The surface this nanobody covered was a patchwork of helices and loops, with hydrophobic side chains lying among acidic ones. It belonged to a winged-helix family two-component transcriptional regulator from Candidatus Woesebacteria.

The target sequence: MKKVLVVDDDPDLQKIYSEKLTASGYETLLAPDATQALYLAKNNKPDLILLDIMLPPGANGFDVYEELQKDDDLKNIPVIVFTNLDTEKDMAEQMGIKDYIIKAELTPAQIVERVKEKIGS

The starting nanobody: DVQLQASGGGSVQAGGSLRLSCVASQNLSYFYIMGWYRQVPGSQRERVALIAASVGKYAGSVEGRFTISRDNAKNSIYLQMNNLKPEDSAVYYCRADGRTEYWGQGTQVTVSS

The two are predicted to dock like this:
């Protein structure tokens, strides 16, 4: 069973994505902040990470992404950035982020389809 | 409450260098993007440089001459400005984006020919 780590501080969104991903046959891991994101990624080696840039104070999704890229065991895990931050796609591209999705542009079902495209069922 | 304190402006001759500093009242991980903007009287504020994590991006007019950096231990970002030109004269503002945008008070840079 493939594992998806969802990094998002909104408990309602975490529930929605967890339910959709579980119904699609994935094990889901939930992190509400950067500290838990890095801990769960390191200890569980998920097959994909859904990463919000806009995390609670003291946390930063771009820093999480960069830390993942520095770790030889984690740098090859596909990351889909999924965020309401719609003004920084150019910066994300410069950092090497290939999948940058604005939350308002896709439904939860469409996000699950993007996960399937990246890692299969 | 988040506060940004910009400093390091001054007067220099063309070709000179200055280093701007911006100290935040919060850990820099609080912000997903920080940067420097500048404004000449009568004009809109323009983006000069941005930094996300360790990656900097620059306006074309300053690329190769300016370097943005950050020091998490000092809660600070910097703008190293080399080979300054008269057209770089402006009030420079630091900006940080977290859950909302925050602006520092400006610091004046004046480059004489």
């Amino acid at each position: 069973m493939k594992k998806v780590l969802v990094v998002d501080d909104d408990p309602d969104l975490q529930k929605i994505y967890s339910e959709k991903l579980t119904a699609s046959g994935y094990e889901t891991l939930l992190a509400p902040d950067a500290t838990q994101a890095l801990y769960l990624a390191k200890n569980n080696k998920p097959d994909l990470i859904l990463l919000d840039i806009m995390l609670p104070p003291g946390a930063n999704g771009f820093d999480v992404y960069e830390e993942l890229q520095k770790d030889d065991d984690l740098k090859n895990i596909p990351v889909i950035v999924f965020t309401n931050l719609d003004t920084e796609k150019d910066m994300a591209e410069q950092m090497g982020i290939k999948d940058y999705i604005i939350k308002a542009e896709l439904t939860p079902a469409q996000i699950v389809e993007r996960v399937k495209e990246k890692i299969g069922s | 409450d988040v506060q940004l304190q910009a400093s390091g402006g001054g007067s220099v001759q063309a070709g000179g260098s200055l280093r701007l500093s911006c100290v935040a009242s919060q850990n820099l991980s609080y912000f997903y993007i920080m940067g420097w903007y500048r404004q000449v009287p009568g004009s809109q504020r323009e983006r000069v440089a941005l930094i996300a994590a360790s990656v900097g991006k620059y306006a074309g007019s300053v690329e190769g001459r300016f370097t943005i950096s950050r020091d998490n231990a000092k809660n600070s970002i910097y703008l190293q400005m080399n080979n300054l030109k008269p057209e770089d004269s402006a009030v420079y503002y630091c900006r940080a984006d977290g859950r909302t945008e925050y602006w520092g008070q400006g610091t004046q840079v004046t480059v004489s020919s």

Structures and changes in binding were all predicted, never measured. Numbering ran sequentially along each chain, not by an antibody scheme. Each design was built on the best so far, the baseline, and compared with it. Mutations were always in the binder.

We began with A53T and S54R in CDR2. A53 had rested on the target's F62 and E66, and S54 had hydrogen-bonded to E66 through backbone and side chain. The pair was evaluated for binding, and the prediction was strongly unfavorable. No reliable pose emerged. Arginine might seem to suit a glutamate, but perhaps this turn lacked room for larger residues.

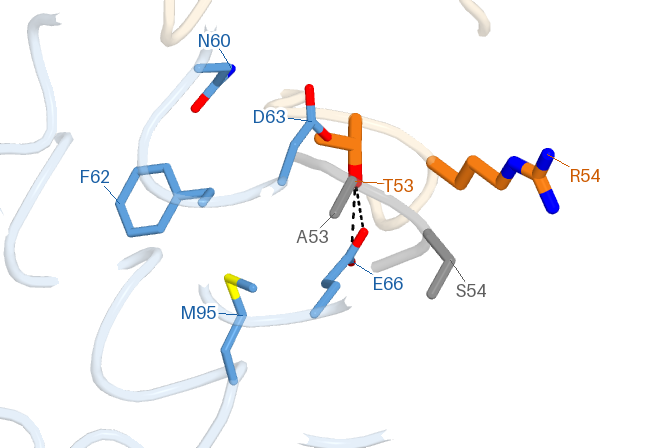
A53T and S54R near target F62, D63 and E66, with old side chains gray, new ones orange and target residues blue. Here and below, any dashes link polar atoms that lie close in one sampled model; only those that persist from model to model count as bonds in the text.

Next came L28V and K57H. L28 had grazed the target's N60, while K57 had formed a salt bridge with D90 and lain against M91. With both in place, the binder was predicted to bind far more loosely. Its position became uncertain; histidine may have lacked lysine's reach.

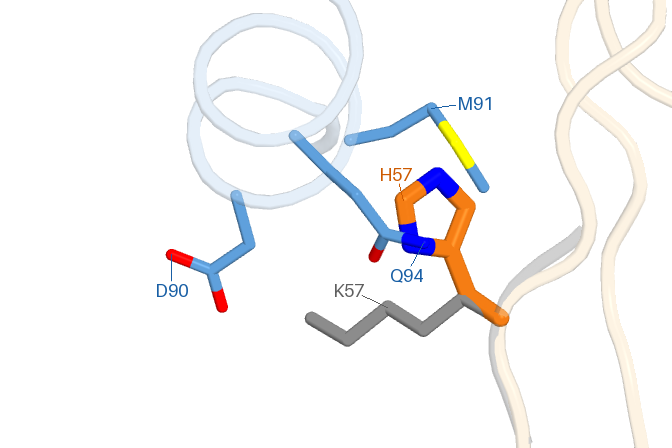
K57H, laid onto the earlier pose, beside target D90, M91 and Q94.

S29D and Y30H altered CDR1, where S29 had hydrogen-bonded to the backbone of target G58 and Y30 had leaned on P57. In the model, the change seemed to hurt. No dependable pose was found, though aspartate would be a poor partner for a backbone carbonyl.

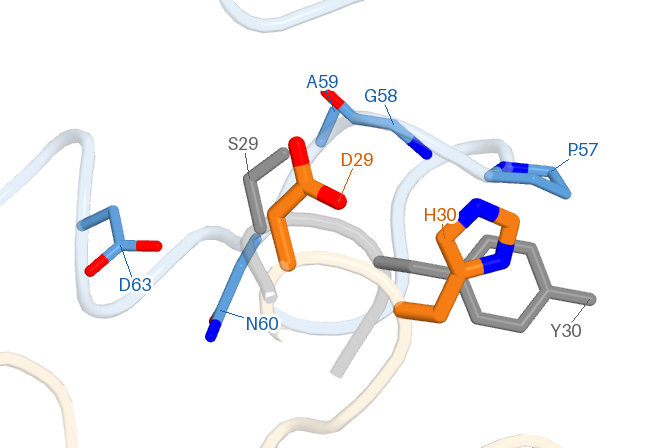
S29D and Y30H near target P57, G58 and N60.

Another design combined S29D, Y32G and L50Y. Besides S29's bond to G58, this involved Y32, nestled among the target's I53, M54, N60, F62 and L85, and L50, which had brushed E88 and M91. The computed verdict was heavily unfavorable. The complex could not be placed reliably, plausibly because glycine left that hydrophobic patch unfilled.

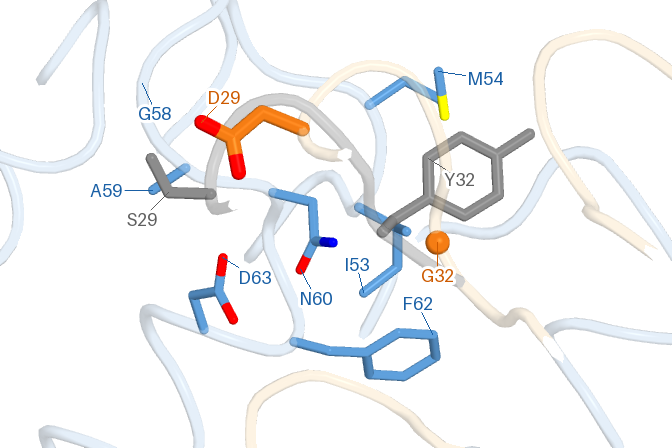
S29D and Y32G near target I53, M54, G58 and F62.

Then came S29L, I33L and A53S. S29 had bonded to target G58, I33 had touched F62 and E88, and A53 had touched F62 and E66. This variant was expected to bind much more weakly. Without a trustworthy pose, no single mutation could be blamed.

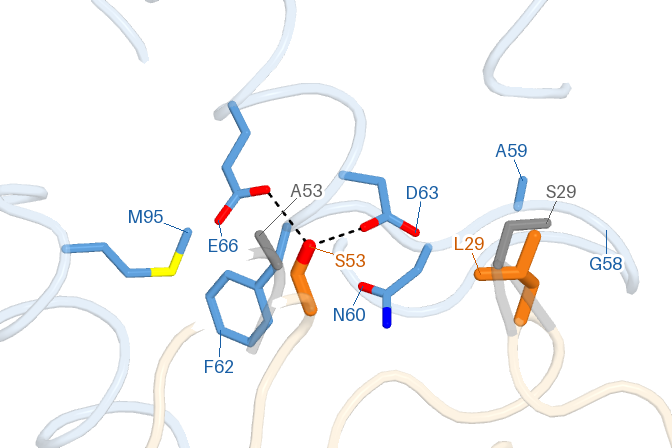
S29L and A53S near target G58, F62 and E66.

I33V, L50D and D97V followed. I33 had sat against the target's F62 and E88, L50 had skimmed E88 and M91, and D97, in CDR3, had no lasting contact. The change seemed to help predicted binding, and all three entered the baseline. V33 kept E88, D50 grazed M91, and V97 lightly met L85 and E88. The binder's K57 gained target Q94 but lost its salt bridge, and G56 lost a backbone bond to Q94. Removing an acid near E88 may have helped, but another had been added, so the contacts left the gain unexplained.

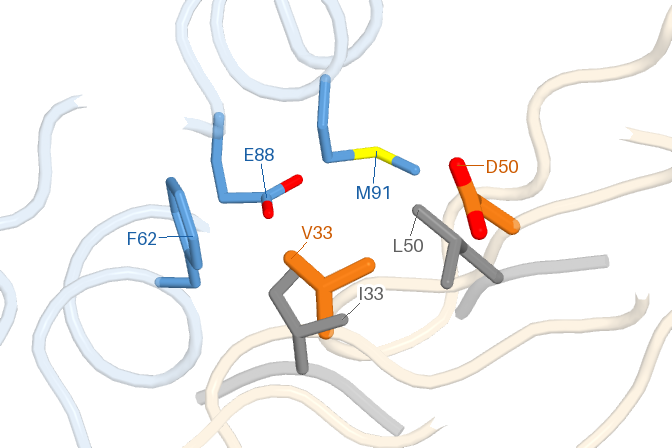
I33V and L50D beside target F62, E88 and M91.

Y30L and S54M replaced the tyrosine on target P57 and the serine bonded to E66. The prediction came out strongly unfavorable, with no settled pose. Methionine could not have supplied serine's side-chain hydrogen bond, one possible cause.

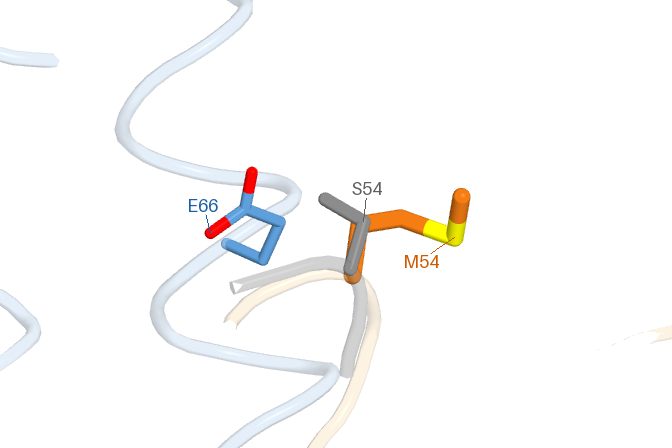
S54M beside target E66.

We then saw S29L with A53G. S29 had both touched and bonded to target G58, and A53 had rested on E66. With these substitutions, modelled binding was far looser. The pose was unresolved; losing a hydroxyl and a methyl may have loosened both loops.

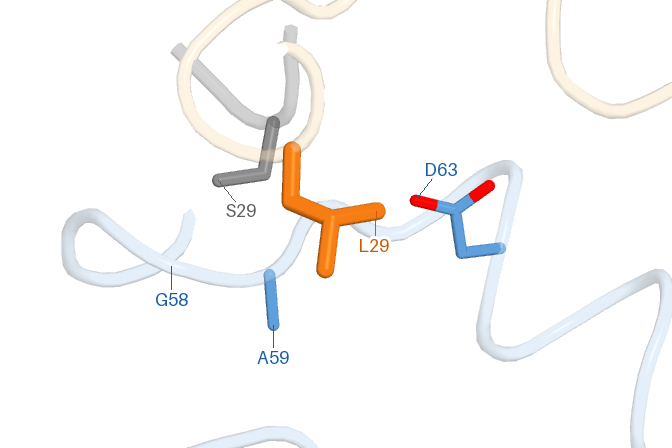
S29L near target G58, A59 and D63.

Y30N and A53G changed the residues lying on the target's P57 and E66. This seemed to hurt predicted binding. N30 found a hydrogen bond to the backbone of G58, while G53 only skimmed D63 and E66. The new bond apparently did not repay the lost packing.

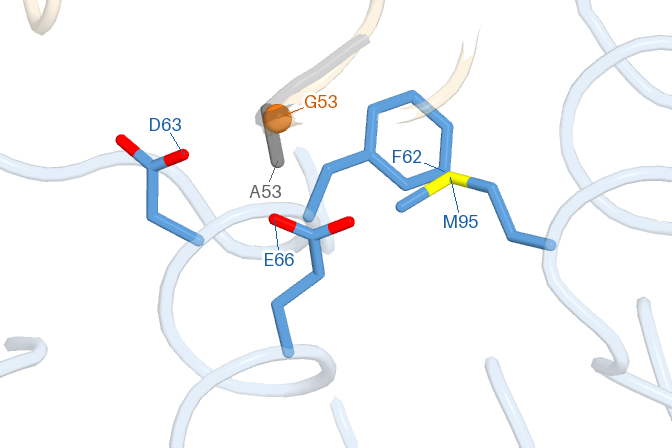
A53G near target F62, D63 and E66.

V55R and G56R came next, in CDR2. V55 had lain against the target's Q94 and M95, and G56 had just reached Q94. The computed effect was sharply unfavorable. No credible pose remained, perhaps because long, charged side chains crowded a turn facing methionine.

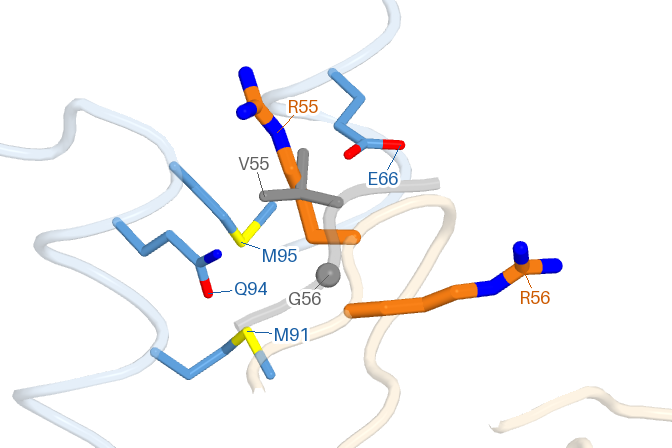
V55R and G56R near target M91, Q94 and M95.

Y30I and K57L were tried together. Y30 had covered target P57, and K57 had stretched along D90, M91 and Q94. With the pair in place, the binder was predicted to bind far more tightly, and this became the baseline. I30 and L57 kept the same partners. The binder's framework R47 gained a salt bridge to D90 and G56 regained its bond to Q94, although S29 lost its bond to G58. Leucine plausibly suited M91 while arginine took over the charge pairing, but neither mutation was tested alone.

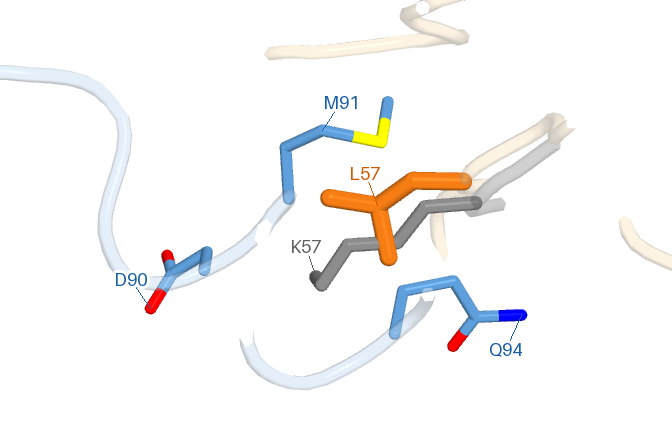
K57L against target D90, M91 and Q94.

A53Y and R95Y involved the alanine on target E66 and a CDR3 arginine that had formed a salt bridge with E88. The change seemed to hurt badly in the prediction, and the binder found no reliable position. Crowding at one site and a lost charge pair at the other were both plausible.

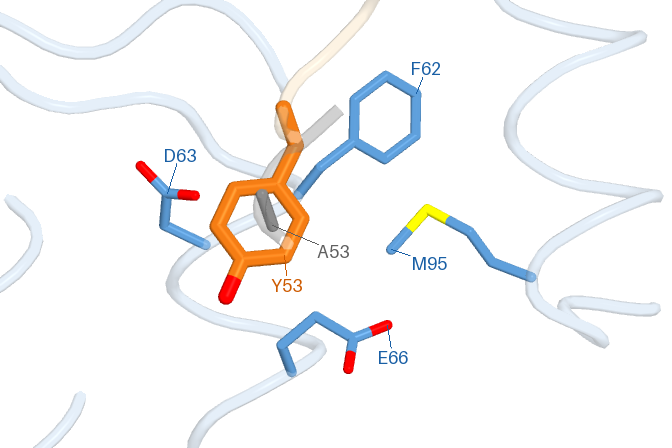
A53Y near target F62, D63 and E66.

Back in CDR1 came I30L and F31N. I30 had touched target P57, and F31's backbone had bonded to N60. The modelled outcome was very unfavorable, with the pose in doubt. Asparagine could in principle keep a backbone bond, so the phenyl ring may have been supporting the loop.

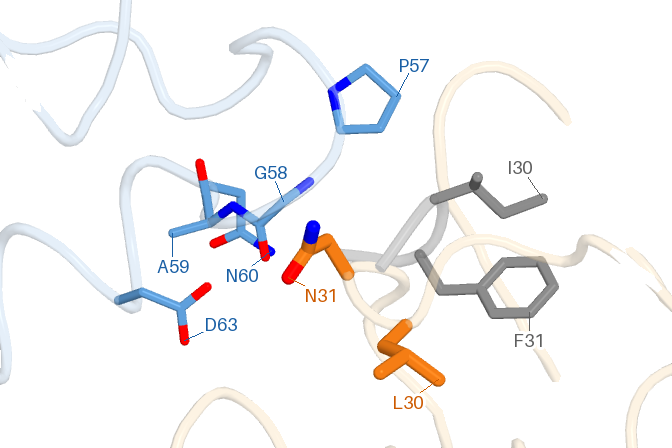
F31N and I30L, laid onto the earlier pose, near target P57 and N60.

I30D and L57V altered the contact with target P57 and the one with D90, M91 and Q94. So modified, the binder was expected to hold much more loosely. D30 hardly reached P57, V57 lost D90, and G56's bond to Q94 vanished. Binder D50 no longer sat near the like-charged E88, but that relief was apparently outweighed by thinner packing.

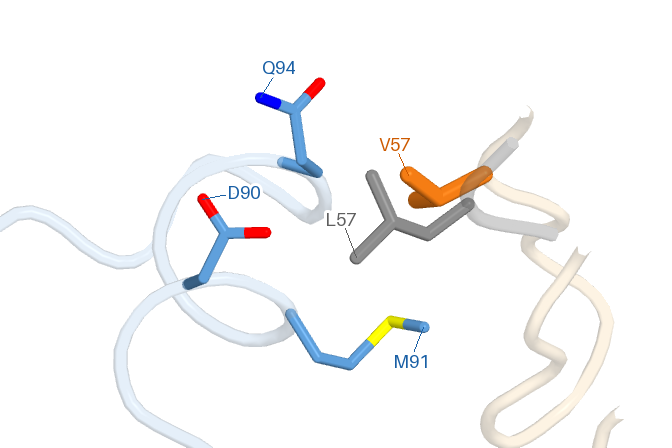
L57V beside target D90, M91 and Q94.

The next design carried D50E, L57V and R95P. D50 had sat near the target's E88, R95 had paired with that same acid, and L57 had spanned D90, M91 and Q94. The set seemed to hurt predicted binding greatly. E50 still faced E88, P95 made no lasting contact, and V57 again lost D90 as G56's bond disappeared. The repulsion probably persisted with no arginine to offset it.

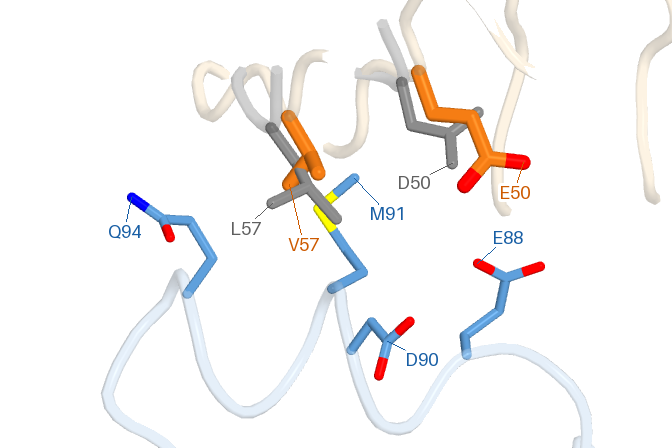
L57V and D50E near target E88, D90, M91 and Q94.

M34N in CDR1 and T100G in CDR3 changed residues with no persistent target contact. The prediction was favorable, and both joined the baseline. Neither new residue engaged the target, so contacts offered no explanation; an effect on loop shape was only a guess.

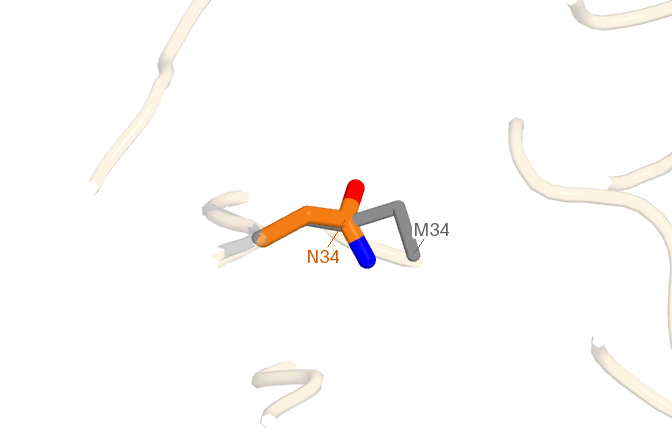
M34N, with no target residue close enough to draw.

S29Y and D50L replaced the serine resting on target G58 and the aspartate near E88. With both introduced, computed binding was far weaker. Yet Y29 still touched G58, L50 met M91, and the binder's R47 and V55 gained packing on D90 and M91, respectively. These contacts did not explain the loss, though every design replacing S29 had fared worse.

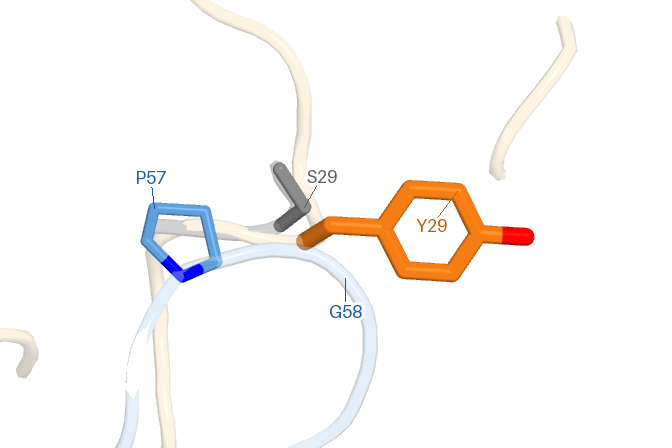
S29Y beside target P57 and G58.

Y32V, S54D and R95L changed the tyrosine in the target's hydrophobic patch, the serine bonded to E66 and the arginine paired with E88. The combination seemed to hurt severely in the model. V32 kept I53, M54 and N60 but lost F62 and L85, and L95 lost E88. D54 traded E66 for a salt bridge to target K70, while binder R70 paired with D63. The new charge pairs apparently could not replace what was lost.

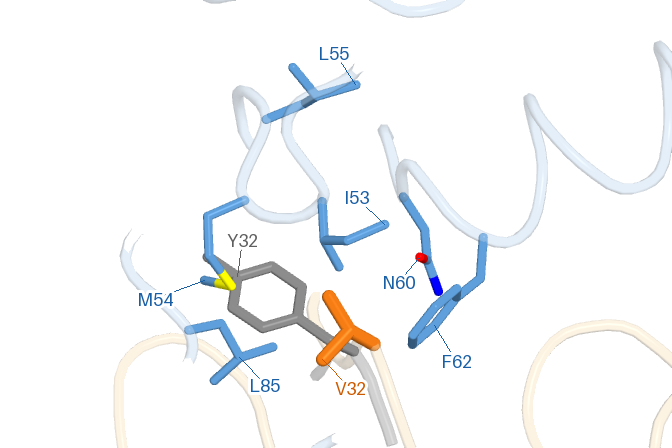
Y32V among target I53, M54, N60, F62 and L85.

I30L was also paired with I51H. I30 had leaned on target P57, and I51 had grazed M91. The predicted effect was unfavorable. Both contacts survived, leaving the cause unclear, although leucine at position 30 had appeared only in designs that fell behind.

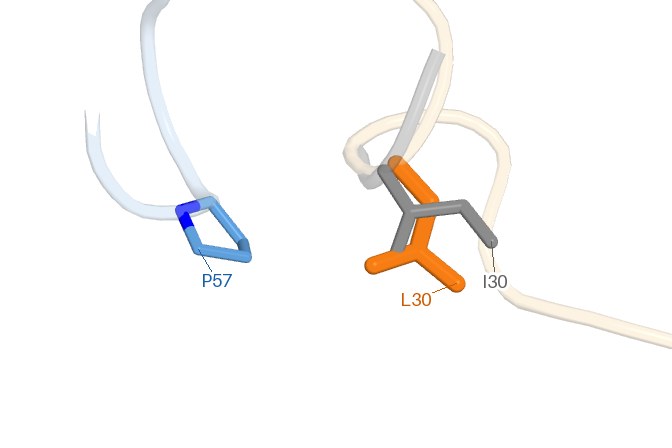
I30L beside target P57.

The best design overall was therefore the one completed by M34N and T100G, which also carried Y30I, I33V, L50D, K57L and D97V. It had a confidently modelled interface and was predicted to bind far better than the start.

Its sequence: DVQLQASGGGSVQAGGSLRLSCVASQNLSIFYVNGWYRQVPGSQRERVADIAASVGLYAGSVEGRFTISRDNAKNSIYLQMNNLKPEDSAVYYCRAVGRGEYWGQGTQVTVSS

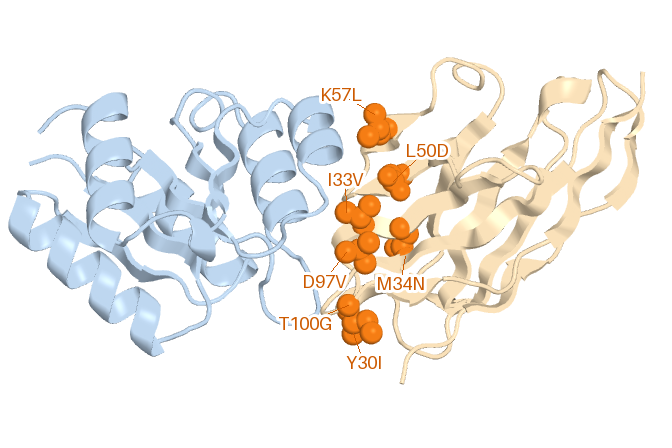
The final complex, with the target pale blue, the binder pale orange and side chains differing from the start as orange spheres.

So what did this target want? Since mutations always came in groups, the lessons were inferences. The predictions favored a large aromatic at binder position 32, covering the target's I53, M54, F62 and L85. Around it they favored aliphatic side chains: isoleucine at 30 on P57, valine at 33 by F62 and E88, valine at 55 on M95, and leucine at 57 along D90, M91 and Q94.

At the acidic rim, they favored binder S54 bonded to E66 and the arginines at 47 and 95 paired with D90 and E88. They also favored keeping the binder's S29, F31, A53 and G56. The things to avoid were bulk in the CDR2 turn, smaller side chains at 32 or 57, and polar ones at 30. Even an apparent flaw called for caution: binder D50 sat beside the target's E88, yet neither design that replaced it was predicted to bind better.